The target was MPN domain-containing protein, possibly a single domain of it.

Target sequence: MLHVVQRKDTLDKIGYEELVDIDGIGETKACQILASFELARRYFGKKDVKITFPSDVLPFVRDISDKRQEHFVCLALNGANEVIGNRVVTVGLLNSNQVHPREVFSDAIVDRAASIILVHNHPSGDTEPSQEDIAITKRLVQAGELLGIKIHDHVIMSKNGYTSMKERGVI

Starting nanobody (VHH) binder, numbered sequentially along the chain: EVQLVESGGGLVQAGESLRLSCAASGSISGVETWGWYRQPPGKQREGVAAIFRSSNPAYAESVKGRFAISKANAKNTVYLQMNSLRPEDTAVYYCKVFEGFDEYWGQGTQVTVSS

In silico complex, binder last:
Amino acid sequence: MLHVVQRKDTLDKIGYEELVDIDGIGETKACQILASFELARRYFGKKDVKITFPSDVLPFVRDISDKRQEHFVCLALNGANEVIGNRVVTVGLLNSNQVHPREVFSDAIVDRAASIILVHNHPSGDTEPSQEDIAITKRLVQAGELLGIKIHDHVIMSKNGYTSMKERGVI
Amino acid sequence: EVQLVESGGGLVQAGESLRLSCAASGSISGVETWGWYRQPPGKQREGVAAIFRSSNPAYAESVKGRFAISKANAKNTVYLQMNSLRPEDTAVYYCKVFEGFDEYWGQGTQVTVSS
Repeated sequence: MLHVVQRKDTLDKIGYEELVDIDGIGETKACQILASFELARRYFGKKDVKITFPSDVLPFVRDISDKRQEHFVCLALNGANEVIGNRVVTVGLLNSNQVHPREVFSDAIVDRAASIILVHNHPSGDTEPSQEDIAITKRLVQAGELLGIKIHDHVIMSKNGYTSMKERGVI
Repeated sequence: EVQLVESGGGLVQAGESLRLSCAASGSISGVETWGWYRQPPGKQREGVAAIFRSSNPAYAESVKGRFAISKANAKNTVYLQMNSLRPEDTAVYYCKVFEGFDEYWGQGTQVTVSS
């Protein structure tokens, strides 16, 4: 079985007919093997993707896209850029007093993050960064440099889309 | 609901080129982001190239200058031109789109680069 799987390049491309042709594998075992491949594909699909582009964060923050208050979220990443933590840091009007480096980075330390991505929503639907959004972002980047925790991006999102601070040159 | 069909994968020698295609169908009016991802053998799936709402592409560092993503809007098809292929580019390549917050993936196409 293992040699057949390696020949096919991926586990999920092995068909029923190929499995039942293997000596010692009958219909029941072939179905169990295929079900295990499908379960593994479903279980690891989303979690097995590195964060590479700003849009890769959207599945993790879907629930705040339609909130009527701003929610500021910190996504903690491991060394392989996989999400290992997802915490709401503050809710309500976002200003520099409410989004303080100690609040952002204490959560990242609890999650043992190698790096973080920041996300918040704009209930208005406009994803253009405000002056306060830019100022907060620059403060957090500076704090992250001192703490050795890189901020990959700060994404502003709404039902209508998103804006990446990194793509805008703020980071 | 969006359906994606990839094509163009295959076996090539290092230094050669391939062009992957991903044709989208179904309810695609809300699709905002088109991307290519790959899963090298025994490794996690990683982003390769993406286009957001326009022809403003982004690339993984490992492929910048060698790969180019483009989109033919009239055909609802995105392409990945892969030049100067290396053995480390060997992977199953997946097309992905976002419609709002829903992700849709293709089934993948194998690219194998031999030395």

All structures and binding outcomes described here were computed, and none was measured.

## Variant 1: F52R

The binder bearing F52R was predicted to bind better than the starting design. In CDR2, Phe52 had rested against Tyr162 on a target strand. Arg52 kept that packing and added a hydrogen bond to the Tyr162 backbone, suggesting that the site suited a polar side chain more than a phenyl ring. This variant became the working design.

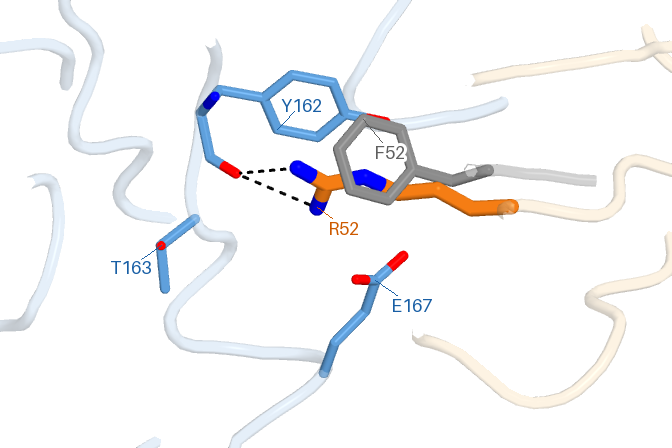
F52R (old side chain gray, new orange) with target Tyr162, Thr163 and Glu167 (blue). The close-ups each come from a single predicted structure, whose polar contacts are dashed; the description keeps to bonds found in a majority of the models.

## Variant 2: G100N

The G100N variant was judged far worse than the working design in predicted binding. Gly100, in CDR3, had only grazed target Leu58, so lost contacts did not explain the result, and the variant could not be placed reliably on the target. The loop may have needed glycine's backbone freedom or lack of bulk. The mutation was dropped.

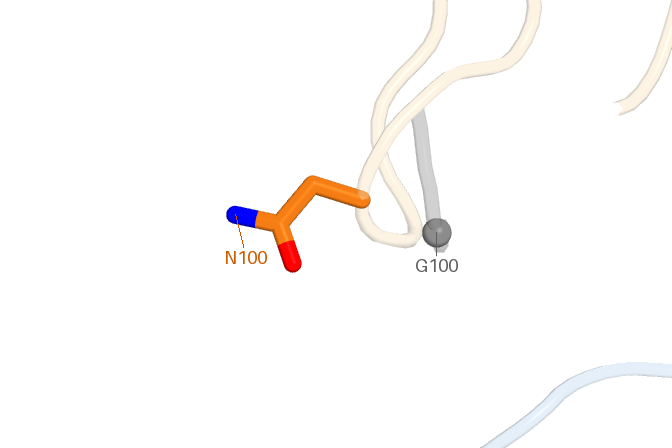
G100N overlaid on the earlier pose, with no target residue near enough to be drawn.

## Variant 3: T33N, R52F, K96N and F101D

When T33N, R52F, K96N and F101D were made together, the result was a large decline in predicted binding, with no dependable pose. Thr33, in CDR1, had lightly brushed target Ser55 and Tyr162, and R52F undid the first mutation. In CDR3, Lys96 had formed a salt bridge with target Asp56, while Phe101 had lain against target Leu58, Arg62, Ser65, Met157, Ser158 and Lys159. This variant could not single out a cause, and the set was discarded.

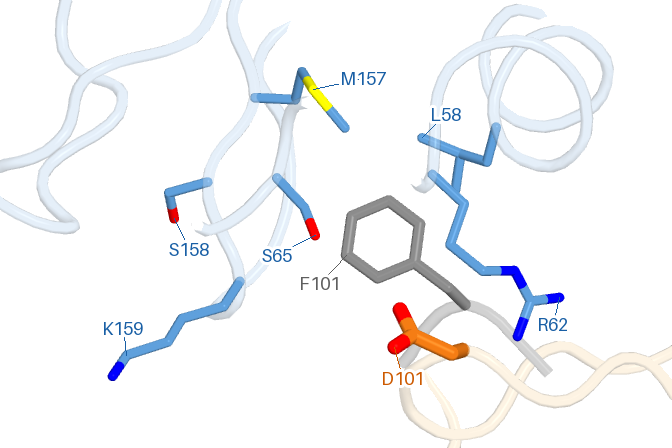
F101D overlaid on the earlier pose, with target Leu58, Arg62, Ser65, Met157, Ser158 and Lys159.

## Variant 4: A50F

Once A50F was in the sequence, predicted affinity was far lower than that of the working design. Ala50, in CDR2, had packed against Phe53 on a target loop. The variant had no well-defined binding mode, perhaps because the surrounding residues could not accommodate a ring in place of a methyl group. Ala50 was retained.

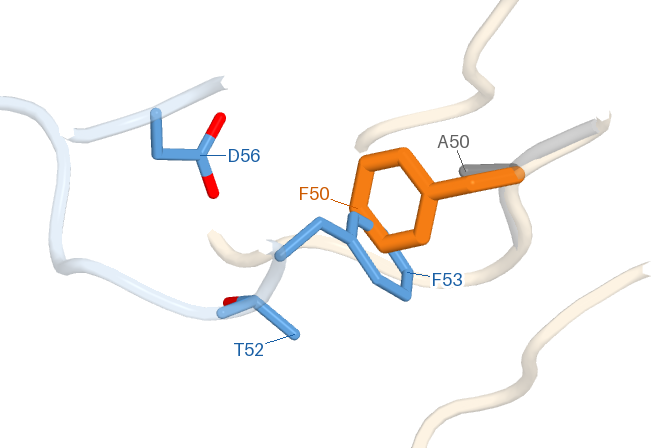
A50F overlaid on the earlier pose, with target Thr52, Phe53 and Asp56.

## Variant 5: R52S

The binder bearing R52S was expected to bind about as well as the working design. The short Ser52 made no persistent target contact, giving up both the packing and the hydrogen bond at Tyr162. Those interactions therefore seemed dispensable here, and the earlier gain may have owed as much to removing phenylalanine as to adding arginine. Arg52 stayed.

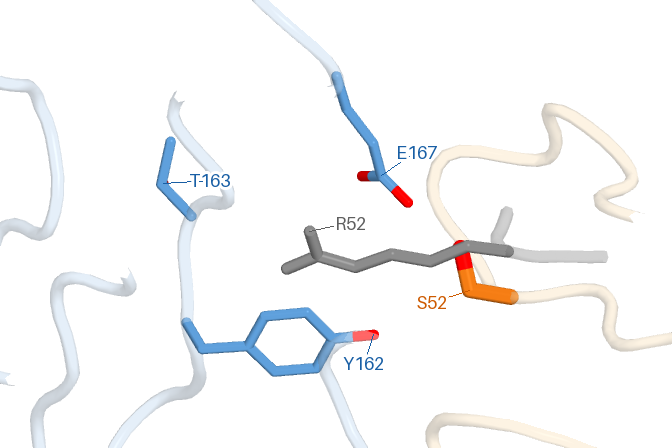
R52S with target Tyr162, Thr163 and Glu167.

## Variant 6: F101E

Compared with the working design, F101E was judged roughly equivalent in predicted binding. Glu101 lost the broad packing of the CDR3 phenylalanine but preserved a backbone hydrogen bond with target Arg62 and formed a hydrogen bond to Ser65. Framework Gln44 also packed against target Asp48. The polar contact may have offset the loss, or the ring may have contributed little. The mutation was not adopted.

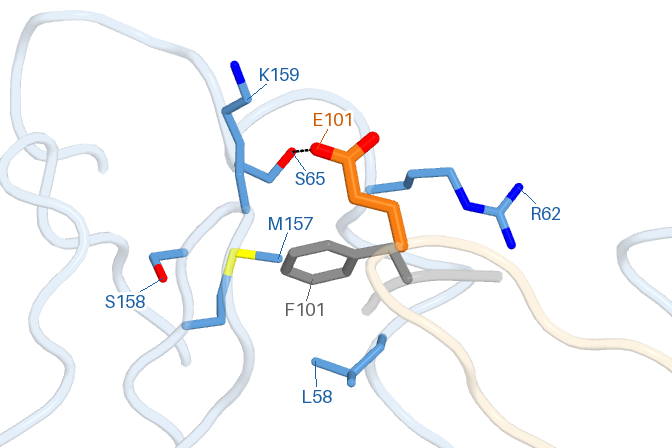
F101E with target Leu58, Arg62, Ser65, Met157, Ser158 and Lys159.

## Variant 7: F101D

Introducing F101D alone brought essentially no change in predicted binding. Asp101 packed only against target Arg62 and lacked the backbone hydrogen bond, which supported the idea that Phe101 added little despite its reach. F101D by itself thus did not account for the decline in variant 3. The working design was unchanged.

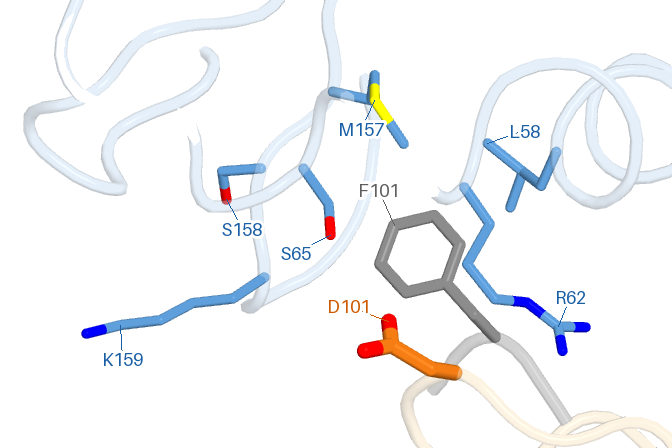
F101D with target Leu58, Arg62, Ser65, Met157, Ser158 and Lys159.

## Variant 8: E103R

With E103R in place, predicted affinity was about the same. Glu103, in CDR3, had made only a glancing contact with target Pro59. Arg103 packed against Pro59 and Asp48 and formed a salt bridge with the latter, while binder Thr33 settled against target Ser55. The new ion pair may have been too exposed to water to yield a net benefit. Glu103 was kept.

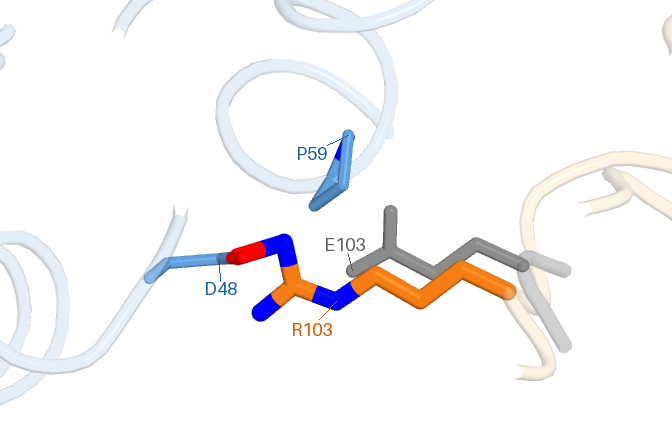
E103R with target Asp48 and Pro59.

## Variant 9: K96T

The binder bearing K96T was predicted to bind far more weakly than the working design, and its position on the target was uncertain. Threonine is short and neutral and could not reproduce the salt bridge from Lys96 to Asp56 on a target helix. That charge pair therefore appeared to be an anchor, and Lys96 remained.

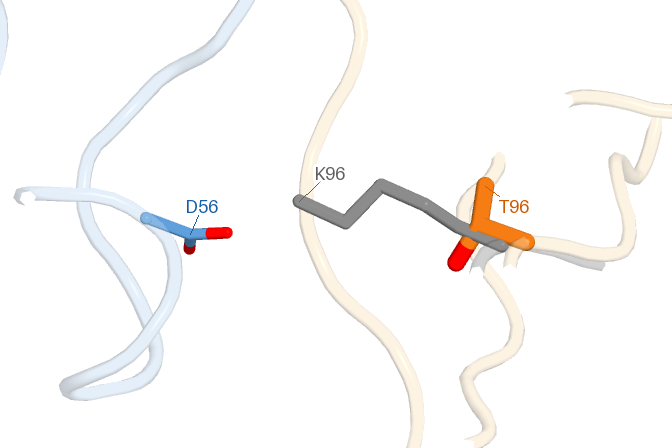
K96T with target Asp56.

## Variant 10: K96F

The K96F variant was judged far worse than the working design in modelled binding. No reliable complex emerged. Phenylalanine offered bulk but neither a charge nor a hydrogen-bond donor for target Asp56. Since a small polar residue and a large nonpolar one fared alike, the positive charge was probably what mattered. The mutation was set aside.

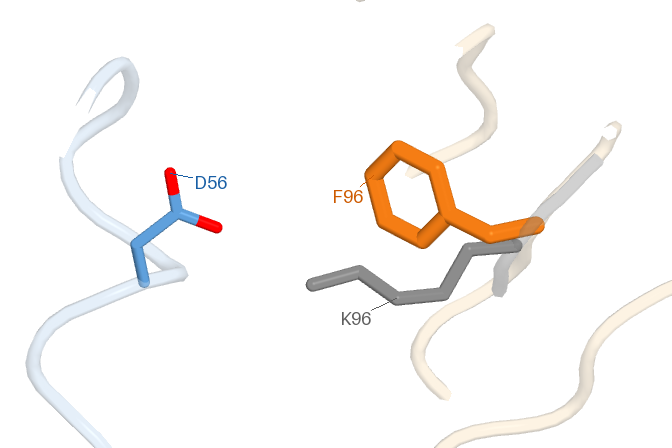
K96F with target Asp56.

## Variant 11: R52D, K96S, F101W and D102T

Combining R52D, K96S, F101W and D102T led to a large decline in predicted binding and left the pose unresolved. The set reversed the charge beside target Tyr162, enlarged the ring at binder position 101, and removed the salt bridges from Lys96 to target Asp56 and from CDR3 Asp102 to target Arg62. Losing Lys96 could have sufficed, as it could in variant 3, but the individual effects were inseparable. None was carried forward.

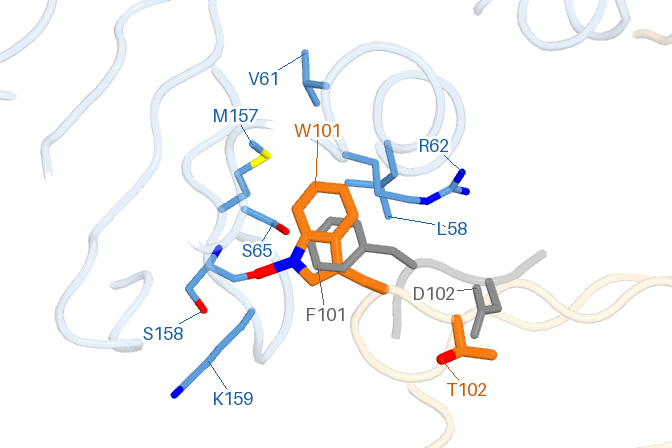
F101W and D102T with target Leu58, Val61, Arg62, Ser65, Met157, Ser158 and Lys159.

## Variant 12: F101I

Once F101I was introduced, predicted affinity was far higher than that of the working design. Ile101 kept the packing against target Leu58, Met157 and Lys159, newly reached Gly161, and gave up the contacts with Arg62, Ser65 and Ser158. A compact, branched hydrocarbon plausibly fitted between the Leu58 helix and the neighbouring strands better than a flat ring, while burying nonpolar surface that the acidic residues could not. This variant became the working design, carrying F52R and F101I.

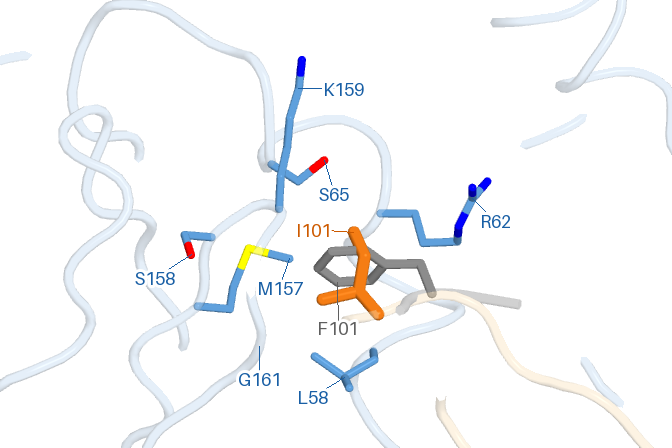
F101I with target Leu58, Arg62, Ser65, Met157, Ser158, Lys159 and Gly161.

## Variant 13: A50Y

The binder bearing A50Y was expected to bind less well than the working design. Tyr50 packed against target Phe53, as alanine had, and added a hydrogen bond to Tyr162, so the contacts did not explain the decline. As with A50F, a ring may have fitted poorly among the existing neighbours. The mutation was not kept.

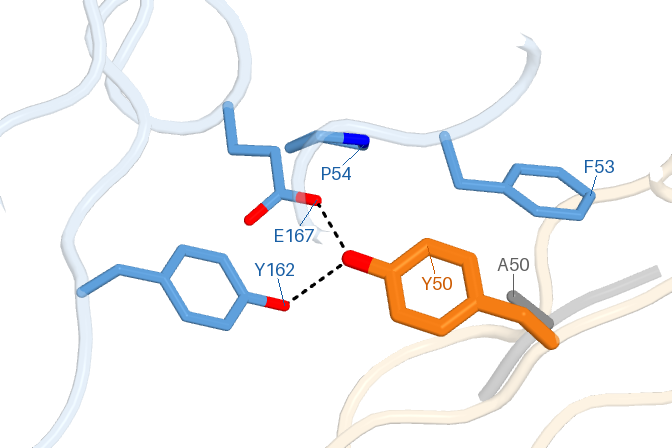
A50Y with target Phe53, Pro54, Tyr162 and Glu167.

## Variant 14: A58Y

The A58Y variant was judged worse than the working design in predicted binding. In CDR2, Ala58 had touched only target Phe53, whereas Tyr58 also reached Pro54 and Glu167 and hydrogen-bonded to the latter. Binder Arg52 gained a salt bridge with Glu167, and binder Tyr37 and Phe98 packed against target Phe53 and Pro59, respectively.

However, framework Arg45 and Gly47 lost their backbone hydrogen bonds with target Lys50 and Thr52, respectively. The larger side chain may have shifted the binder away from this loop, at a cost exceeding the gains. Ala58 was retained.

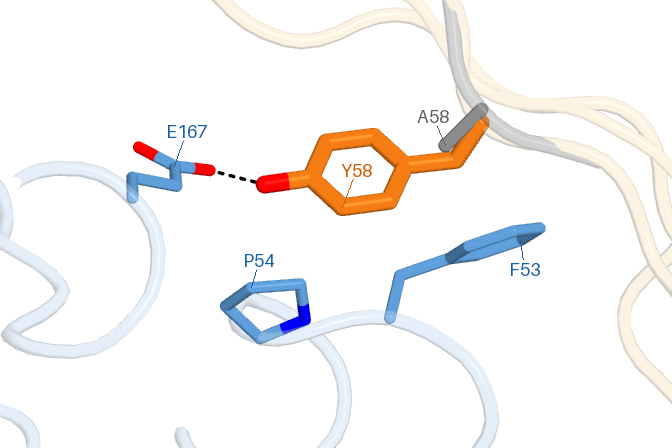
A58Y with target Phe53, Pro54 and Glu167, the old binder overlaid on the new pose.

## Variant 15: A50Y, P57A, A58Y and F98L

When A50Y, P57A, A58Y and F98L were made together, the result was an improvement in predicted binding over the working design. Tyr50 now packed against target Phe53, Pro54 and Glu167 and hydrogen-bonded to Glu167. Tyr58 moved off Phe53 to lie against Glu167, which also formed a salt bridge with binder Arg52. Neither Pro57 nor Ala57, in CDR2, made lasting target contact. In CDR3, Leu98 packed against target Tyr162, whereas Phe98 had met Ser55 and Leu58.

Framework Gln44 and Glu46 gained packing against target Lys50, and the backbone bonds lost in variant 14 were intact. Each tyrosine had been unfavorable alone, so their effects appeared to depend on context. Removing the proline or shrinking residue 98 may have made room, but no single mutation could be credited. All four were carried forward.

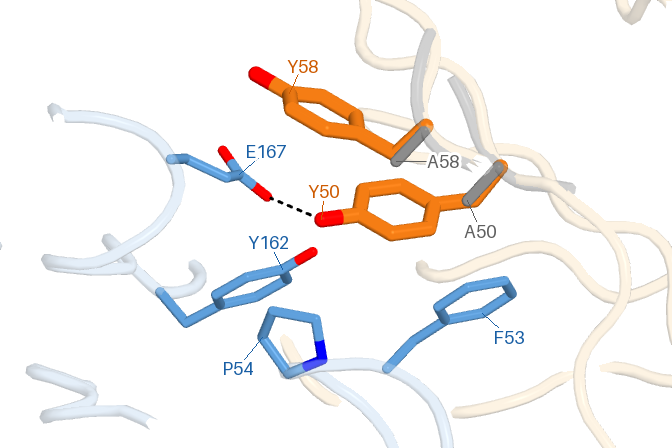
A50Y and A58Y with target Phe53, Pro54, Tyr162 and Glu167, the old binder overlaid on the new pose.

## Final design

Variant 15 was the best design overall, carrying A50Y, F52R, P57A, A58Y, F98L and F101I. It was predicted to bind far better than the starting nanobody, and its interface was modelled with confidence.

Final sequence: EVQLVESGGGLVQAGESLRLSCAASGSISGVETWGWYRQPPGKQREGVAYIRRSSNAYYAESVKGRFAISKANAKNTVYLQMNSLRPEDTAVYYCKVLEGIDEYWGQGTQVTVSS

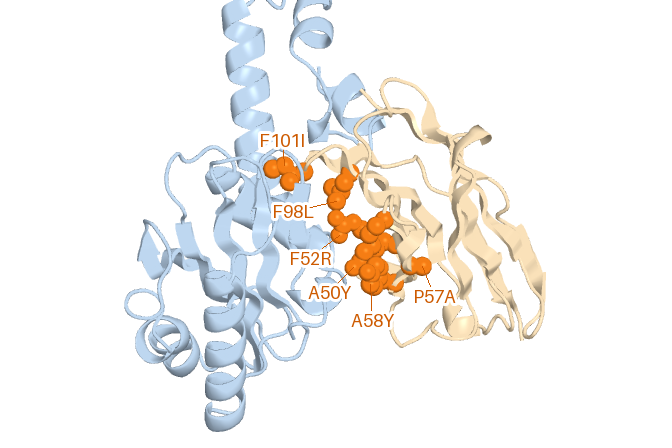
The final complex, with the target pale blue, the binder pale orange and side chains differing from the start as orange spheres.

## What the predictions favored

The predictions favored a lysine at binder position 96, paired with target Asp56, and a branched hydrophobic residue at 101, against target Leu58, Lys159 and Gly161. Isoleucine there gave the only large gain from a single mutation, while acidic residues merely matched phenylalanine.

The nanobody framework also formed part of the interface. Tyr37 hydrogen-bonded to target Asp56, Tyr37 and Trp105 packed against Val49, and Arg45 and Gly47 made backbone hydrogen bonds along the target's Asp48 to Thr52 stretch. In CDR3, Asp102 paired with target Arg62, although this bridge was never tested alone.

Near target Tyr162 and Glu167, the predictions favored a polar residue at binder position 52, with arginine able to engage both. Tyrosines at 50 and 58 were favored only in the combination that included Ala57 and Leu98.

The changes to avoid were replacing Lys96, giving up Gly100 (at least for asparagine), and adding a lone aromatic ring at 50 or 58, particularly if the framework's backbone bonds were lost. Extra contacts, even a new salt bridge, did not by themselves raise predicted affinity.